A binder for this site on the plasmid stabilization system protein ParE from Aureimonas faced a mixed chemical problem. Two target helices and the turn between them presented hydrophobic side chains, acidic and basic groups, and exposed backbone close together, so covering the greasy surface also meant accommodating its polar neighbours.

Target sequence: MRPVIFAPEAIHDIQEIHDALWERFGPLQAARSIARLLAHCEGFARFPERGRLRNDLRTGLRLVGYRRLASIAFFVDTKQVTILRVFGAGRDITSADFKRG

Starting minibinder, 92 residues: EEEEEEEEEEFEEFLEMLLRMFNYLLVVYEAAEYAAEKNDDDDDDDDDLFDDDVLGEGDRVLSSLLRPFNRKHPGAFRRFKQFYFQYLLSKQ

Predicted complex (target, then binder):
């Protein structure tokens, strides 16, 4: 089982989603949604080969949607699963989003 | 200076109280929502998942109960939001 690591950019992405949910729907819904999103990401330790390979965006990148809330972009290698970014719903995702990534 | 320290201590006590109340309410409302989901008619699936009436009702009630307090301490809830996000990260 491999550890799941959140890149700093992914943490910032999740914080922005939390803030948006808080403002739009309220604290309880935001808290529950973010807790579930985080738990879902931690589940990648057991089943990491999920989502679609999007080599067109970045070699080796996988992208998976979560409940119309977010699109989770991550890598899987022999040592770990790295959550690179977590895009809010409706975001157009391009290769520019993964520079330096 | 003593006023500033007293204000900070009062705010920390407020955050602690709010954390306990919030965790309790989240557990209670989440359990109620889970029970409602199990009364499935089927197709509860992964469509418009954000309009949960039970949890949304809880948020509306919570906002109404805390409105006078939020007017008295206008930044308090915003500071709690950041505090709670860090708490969620630490639970993982």
């Amino acid at each position: 089982m491999r550890p799941v690591i959140f890149a700093p950019e992914a943490i910032h992405d999740i914080q922005e989603i939390h803030d948006a949910l808080w403002e739009r729907f309220g604290p309880l819904q935001a808290a529950r949604s973010i807790a579930r999103l985080l738990a879902h990401c931690e589940g990648f330790a057991r089943f990491p080969e999920r989502g679609r390979l999007r080599n067109d965006l970045r070699t080796g990148l996988r992208l998976v949607g979560y409940r119309r809330l977010a699109s989770i972009a991550f890598f899987v290698d022999t040592k770990q699963v790295t959550i690179l970014r977590v895009f809010g719903a409706g975001r157009d995702i391009t290769s520019a989003d993964f520079k330096r990534g | 200076e003593e006023e500033e320290e007293e204000e900070e201590e009062e705010f920390e006590e407020f955050l602690e109280m709010l954390l306990r109340m919030f965790n309790y309410l989240l557990v209670v409302y989440e359990a109620a929502e889970y029970a409602a989901e199990k009364n499935d008619d089927d197709d509860d699936d992964d469509d418009d998942l954000f309009d949960d009436d039970v949890l949304g009702e809880g948020d509306r009630v919570l906002s109404s109960l805390l409105r006078p307090f939020n007017r008295k301490h206008p930044g308090a809830f915003r500071r709690f939001k950041q505090f709670y996000f860090q708490y969620l990260l630490s639970k993982q």

All structures and outcomes described here were computed predictions, not experimental measurements.

In the starting model, the binder's first helix lay along target residues P27 to R36, and its second helix met the turn around target G26. Its third helix ran from target W22 toward I11 and L38. Each mutant was made from the best design so far.

## Mutant 1

The swaps were E to D at position 33, D to E at position 46 and K to R at position 81. Predicted affinity showed no real departure from the starting design, which was kept. Binder R81 reproduced the lysine's packing and its salt bridges to target D19 and E23. Binder D33 paired with target R36 as well as R32, while position 46 stayed peripheral. Every swap preserved charge, which may explain the flat result.

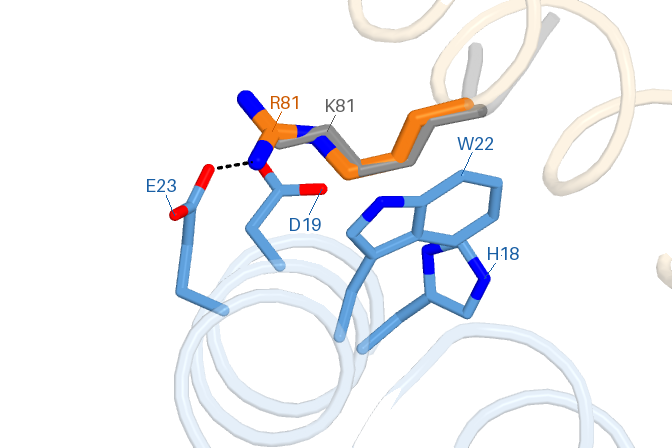
K to R at position 81, with the old side chain gray, the new one orange, and target H18, D19, W22 and E23 blue. In every panel, a dashed line is a polar contact in that particular model; the description keeps to bonds found in a majority of the models.

## Mutant 2

In silico, F to I at position 22, S to N at position 63 and K to R at position 81 raised predicted affinity, and all three were carried forward. Binder N63 formed a hydrogen bond to the backbone of target F25, where serine had made no steady contact. The smaller binder I22 kept target P27 but released L28 and A31, and binder R81 retained the lysine's partners. The new hydrogen bond may have helped, although no swap was isolated.

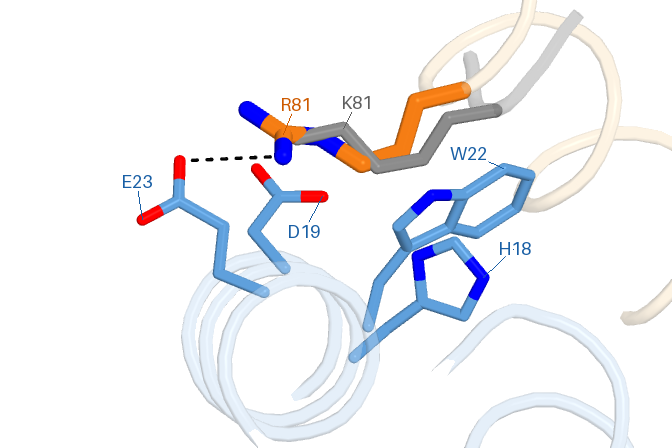
K to R at position 81, beside target H18, D19, W22 and E23.

## Mutant 3

Computed against the best design so far, L to F at position 55 with L to W at position 62 was strongly negative for binding. Binder L55 had rested against target Q29 and R32, and binder L62 against target P27 and L28. The mutant could not be placed reliably and was dropped. The aromatic rings were possibly too bulky for this stretch.

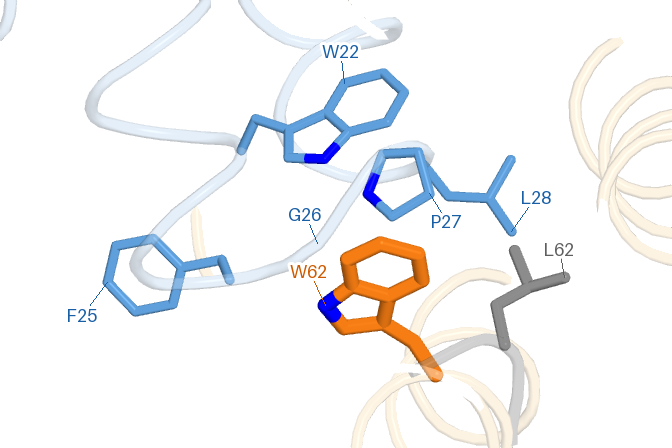
L to W at position 62, near target W22, F25, P27 and L28.

## Mutant 4

When L to F at position 26, D to G at position 59, F to H at position 85 and Q to I at position 92 were applied, predicted binding weakened sharply, and no dependable complex emerged. Binder D59 had hydrogen-bonded to the backbone of target L28 and Q29, using a side chain that glycine lacks. Binder F85 had covered target I14, Q15, H18 and I34, while binder L26 and Q92 had touched target A31 and L38, respectively. Disturbing any of these could have contributed.

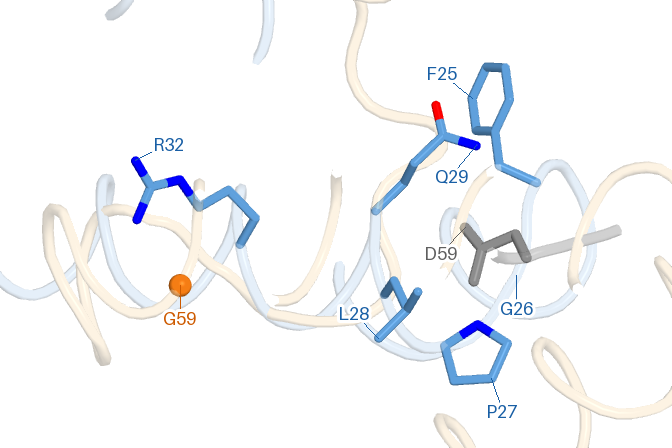
D to G at position 59, laid onto the earlier design's pose, with target F25 to Q29 and R32.

## Mutant 5

Bearing Y to L at position 29, G to Q at position 56, P to A at position 68 and R to K at position 81, the binder was predicted to bind less strongly. Binder K81 kept its packing but lacked the salt bridges to target D19 and E23, and binder L29 met target L28 instead of R32. Positions 56 and 68 made little or no contact. Binder N63 also lost its bond to target F25. The lost polar contacts were a plausible cause, and the swaps were discarded.

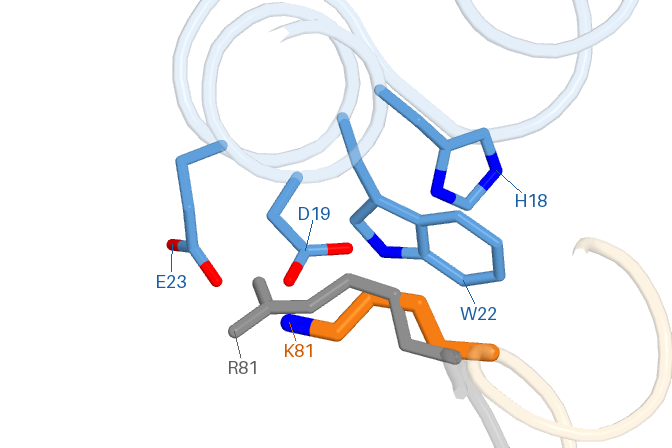
R to K at position 81, facing target H18, D19, W22 and E23.

## Mutant 6

With E to D at position 30, D to A at position 51, G to K at position 56 and F to K at position 77, predicted affinity improved, giving a new best design so far. Binder D30 withdrew from target R32, which gained a hydrogen bond from binder Y29. Binder K77 only grazed target W22, where phenylalanine had packed, and positions 51 and 56 remained marginal. These contacts did not readily explain the gain. Reducing the binder's large negative charge may have played a part.

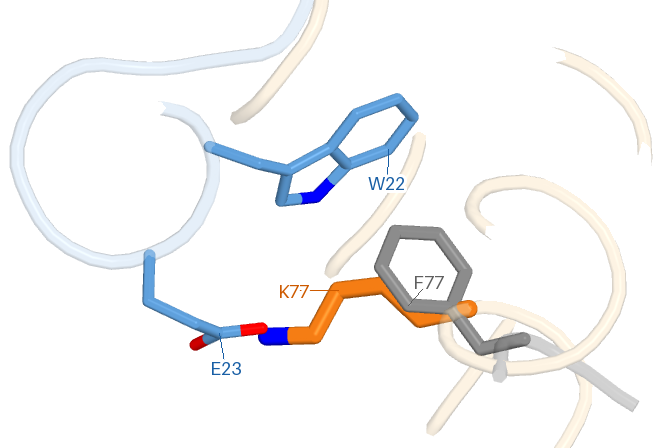
F to K at position 77, beside target W22 and E23.

## Mutant 7

For K to R at position 77 with R to K at position 81, predicted affinity was about level with the best design so far, and neither swap was adopted. Binder R77 gained a salt bridge to target E23, while binder K81 kept its bridge to target E23 but lost that to D19. The gain and loss may have offset each other.

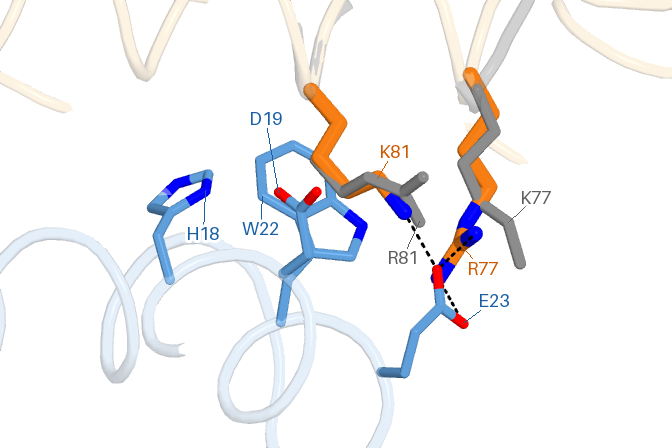
R to K at position 81 and K to R at position 77, with target H18, D19, W22 and E23.

## Mutant 8

In silico, I to V at position 22, R to E at position 81 and L to A at position 88 greatly lowered expected affinity and left the binding mode uncertain. Binder R81 had paired with target D19 and E23, so glutamate there probably met repulsion. Alanine removed most of the side chain with which binder L88 had reached target A31 and I34. Binder I22 had made only glancing contact.

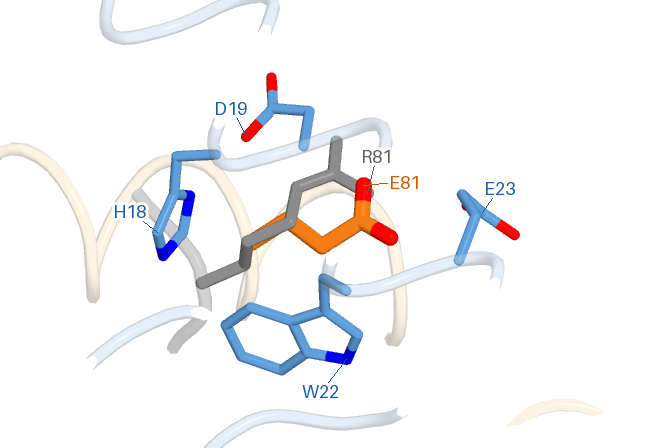
R to E at position 81, near target H18, D19, W22 and E23.

## Mutant 9

The computed effect of L to M at position 62 with L to Y at position 66 was strongly negative for binding. Both binder leucines had rested on target P27. Binder M62 kept that contact and added target L28, whereas binder Y66 lay against target W22 instead. The contacts alone did not account for so large a decline, though the ring may have fitted poorly beside the turn.

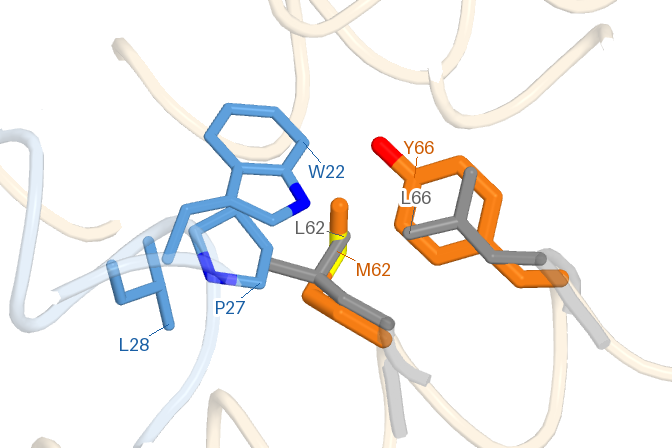
L to M at position 62 and L to Y at position 66, with target W22, P27 and L28.

## Mutant 10

When Y to F at position 29, E to R at position 33 and Y to D at position 84 were applied, modelled binding weakened severely, with no trustworthy placement of the binder. Binder Y29 had hydrogen-bonded to target R32 and R36, and binder E33 had paired with target R36. Arginine at position 33 probably opposed those positive charges. Aspartate also put a charge where binder Y84 had covered the nonpolar target A31.

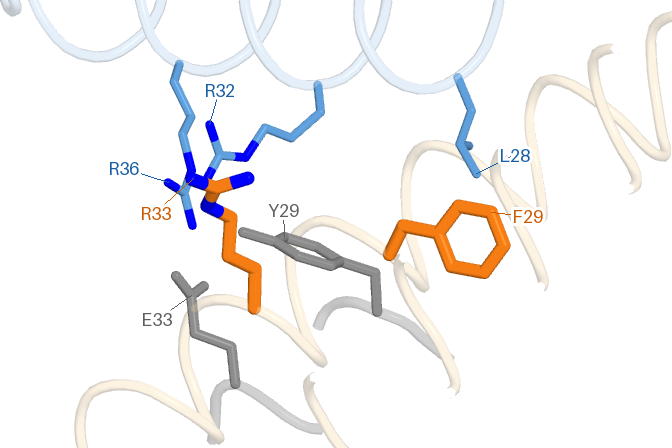
Y to F at position 29 and E to R at position 33, laid onto the earlier design's pose, with target L28, R32 and R36.

## Mutant 11

Bearing E to Y at position 33, L to F at position 66 and L to G at position 89, the binder was predicted to bind far less strongly. Binder Y33 leaned on target R36 without the former salt bridge. Binder G89 lost target I11 and scarcely reached L38. Binder F66 added target W22 to its P27 contact, but this and new packing elsewhere apparently did not compensate.

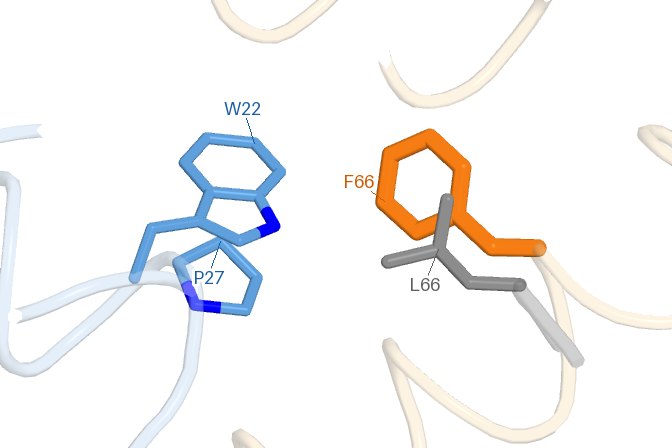
L to F at position 66, beside target W22 and P27.

## Mutant 12

With D to E at position 59, F to E at position 85 and L to A at position 88, predicted affinity was greatly diminished, and the model settled on no clear arrangement. The longer binder E59 may have misplaced the carboxylate that had met the backbone of target L28 and Q29. The other swaps removed hydrophobic surface that had covered target I14, Q15 and H18 from position 85, and target A31 and I34 from position 88.

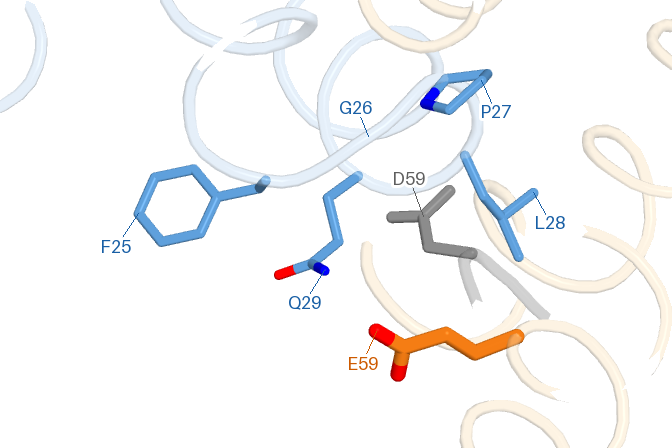
D to E at position 59, laid onto the earlier design's pose, with target F25 to Q29.

## Mutant 13

The swaps were L to F at position 55, F to L at position 80, R to W at position 81 and L to F at position 89. Predicted affinity declined steeply, and the new contacts could not be assigned. Binder W81 could not replace arginine's salt bridges to target D19 and E23, and position 80 lost the ring that had met target W22. The new phenylalanines may also have crowded the sites around target L28 and L38.

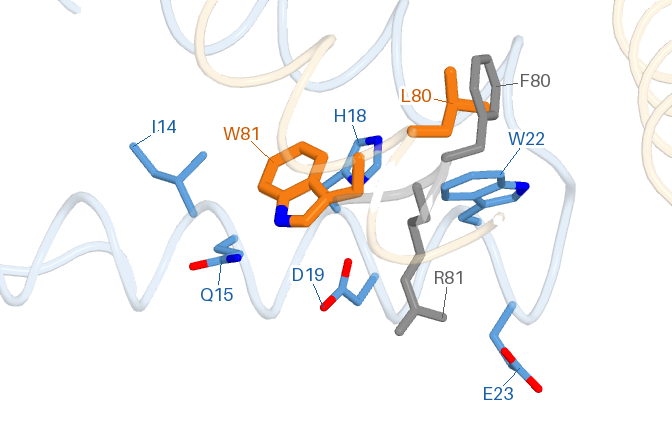
R to W at position 81 and F to L at position 80, near target H18, D19, W22 and E23.

## Mutant 14

In silico, L to E at position 26, F to Y at position 80 and F to L at position 85 sharply lowered predicted affinity. Binder E26 traded packing against target L28 and R32 for a salt bridge to R32. Binder Y80 stayed on target W22, while binder L85 lost target H18 and gained L38. Elsewhere, binder L66, R81 and L89 lost target P27, E23 and I11, respectively, suggesting a broader shift that new charge pairs did not offset.

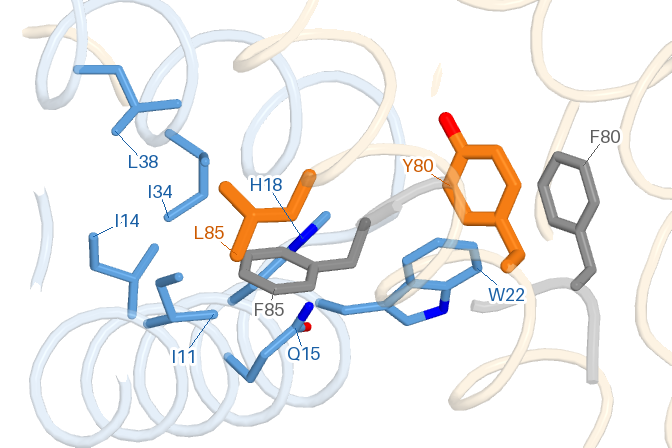
F to L at position 85 and F to Y at position 80, with target I14, Q15, H18, W22 and L38.

## Mutant 15

Computed against the best design so far, Y to L at position 29 with D to E at position 46 was positive for binding, and both swaps were kept. Binder L29 still lay against target R32 but gave up tyrosine's hydrogen bonds to target R32 and R36. Binder E46 had no steady contact, and binder L62 gained target L28. Packing may have improved, although each swap had appeared earlier in other company without a gain.

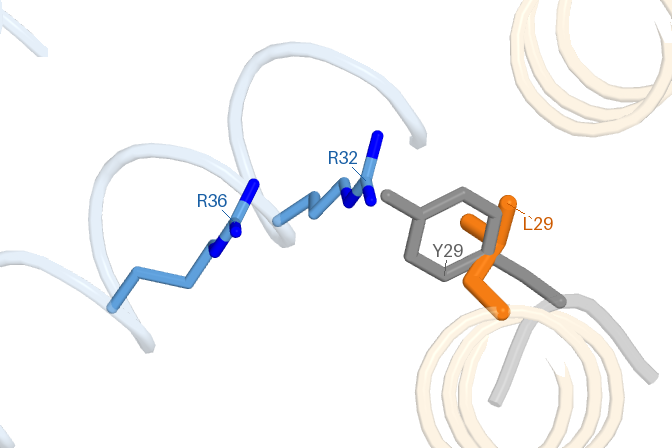
Y to L at position 29, beside target R32 and R36.

## Mutant 16

When E to D at position 33, D to N at position 59 and F to T at position 80 were applied, predicted binding weakened greatly. Binder D33 retained the salt bridges to target R32 and R36, and binder T80 still touched target W22. Binder N59 bonded to the backbone of target F25 and L28 but lost the bonds to Q29 and the packing along the turn. Loss of the carboxylate, thinner cover over target W22, or both may have been responsible.

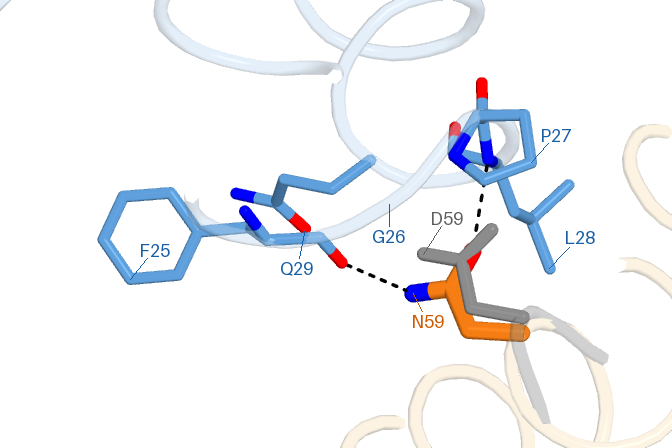
D to N at position 59, with target F25 to Q29.

## Mutant 17

Bearing E to D at position 7 and L to T at position 88, the binder was predicted to bind about as strongly as before, and the swaps were not adopted. Position 7 made no steady contact in either form. Binder L88 had packed against target I34, whereas threonine only brushed target I34 and L38. Close packing at position 88 therefore seemed dispensable.

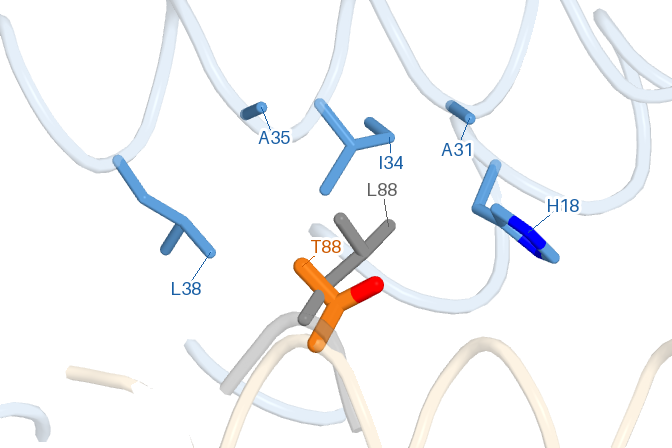
L to T at position 88, near target A31, I34, A35 and L38.

## Mutant 18

With L to M at position 29, G to N at position 58, D to H at position 59 and L to R at position 89, predicted affinity fell far below the best design so far, and no reliable complex was obtained. Binder H59 probably could not reproduce aspartate's backbone bonds, and binder R89 brought charge to where leucine had met target I11 and L38. Binder L29 had lain against target R32, and binder G58 had skimmed target L28. The separate effects remained unresolved.

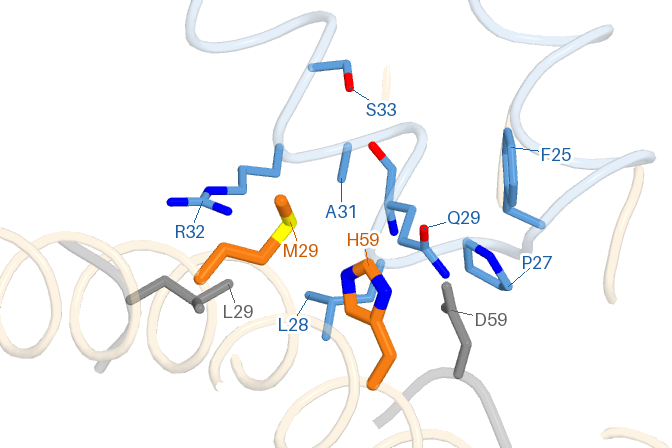
D to H at position 59 and L to M at position 29, laid onto the earlier design's pose, with target P27, L28, Q29 and R32.

## The resulting design

Mutant 15 was the overall best, with predicted binding far better than the start. It combined the swaps of mutants 2, 6 and 15, giving binder I22, L29, D30, E46, A51, K56, N63, K77 and R81.

Final sequence: EEEEEEEEEEFEEFLEMLLRMINYLLVVLDAAEYAAEKNDDDDDDEDDLFADDVLKEGDRVLNSLLRPFNRKHPGAKRRFRQFYFQYLLSKQ

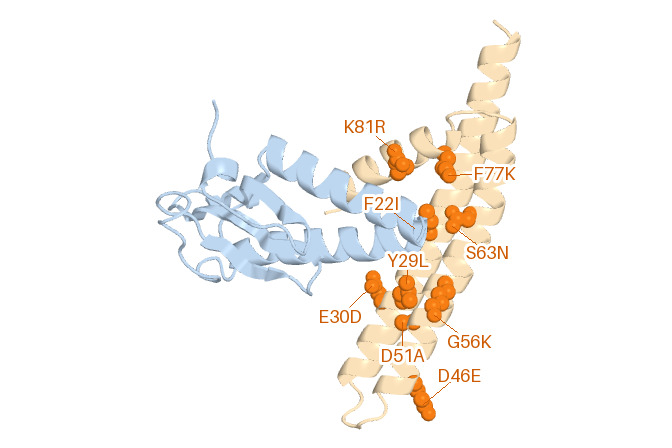
The whole final complex, with the target pale blue, the binder pale orange and side chains that differ from the start as orange spheres.

Because every mutant carried several swaps, preferences at single positions remained inferences. At the target's turn, the predictions favored aspartate at binder position 59, hydrogen-bonded to the backbone of target L28 and Q29. A short carboxylate suits the exposed amides at the start of a helix, and every mutant that replaced it fared far worse. Around it, they favored leucines at binder positions 26, 29, 55, 62 and 66, covering the target surface from P27 to R32.

The favored charges complemented the target: an acid at binder position 33 for target R32 and R36, and a base at binder position 81 for target D19 and E23. Arginine was retained there, although lysine sometimes did as well. Along the third helix, the predictions favored binder F80 on target W22, binder Y84 on target A31, binder F85 against target I14, Q15 and H18, and binder L89 against target I11 and L38. Binder position 88 tolerated threonine.

The predictions argued against reversing the charge at binder positions 33 or 81, introducing aromatic rings at 26, 55, 62 or 66, and placing charged side chains at 26, 84, 85 or 89.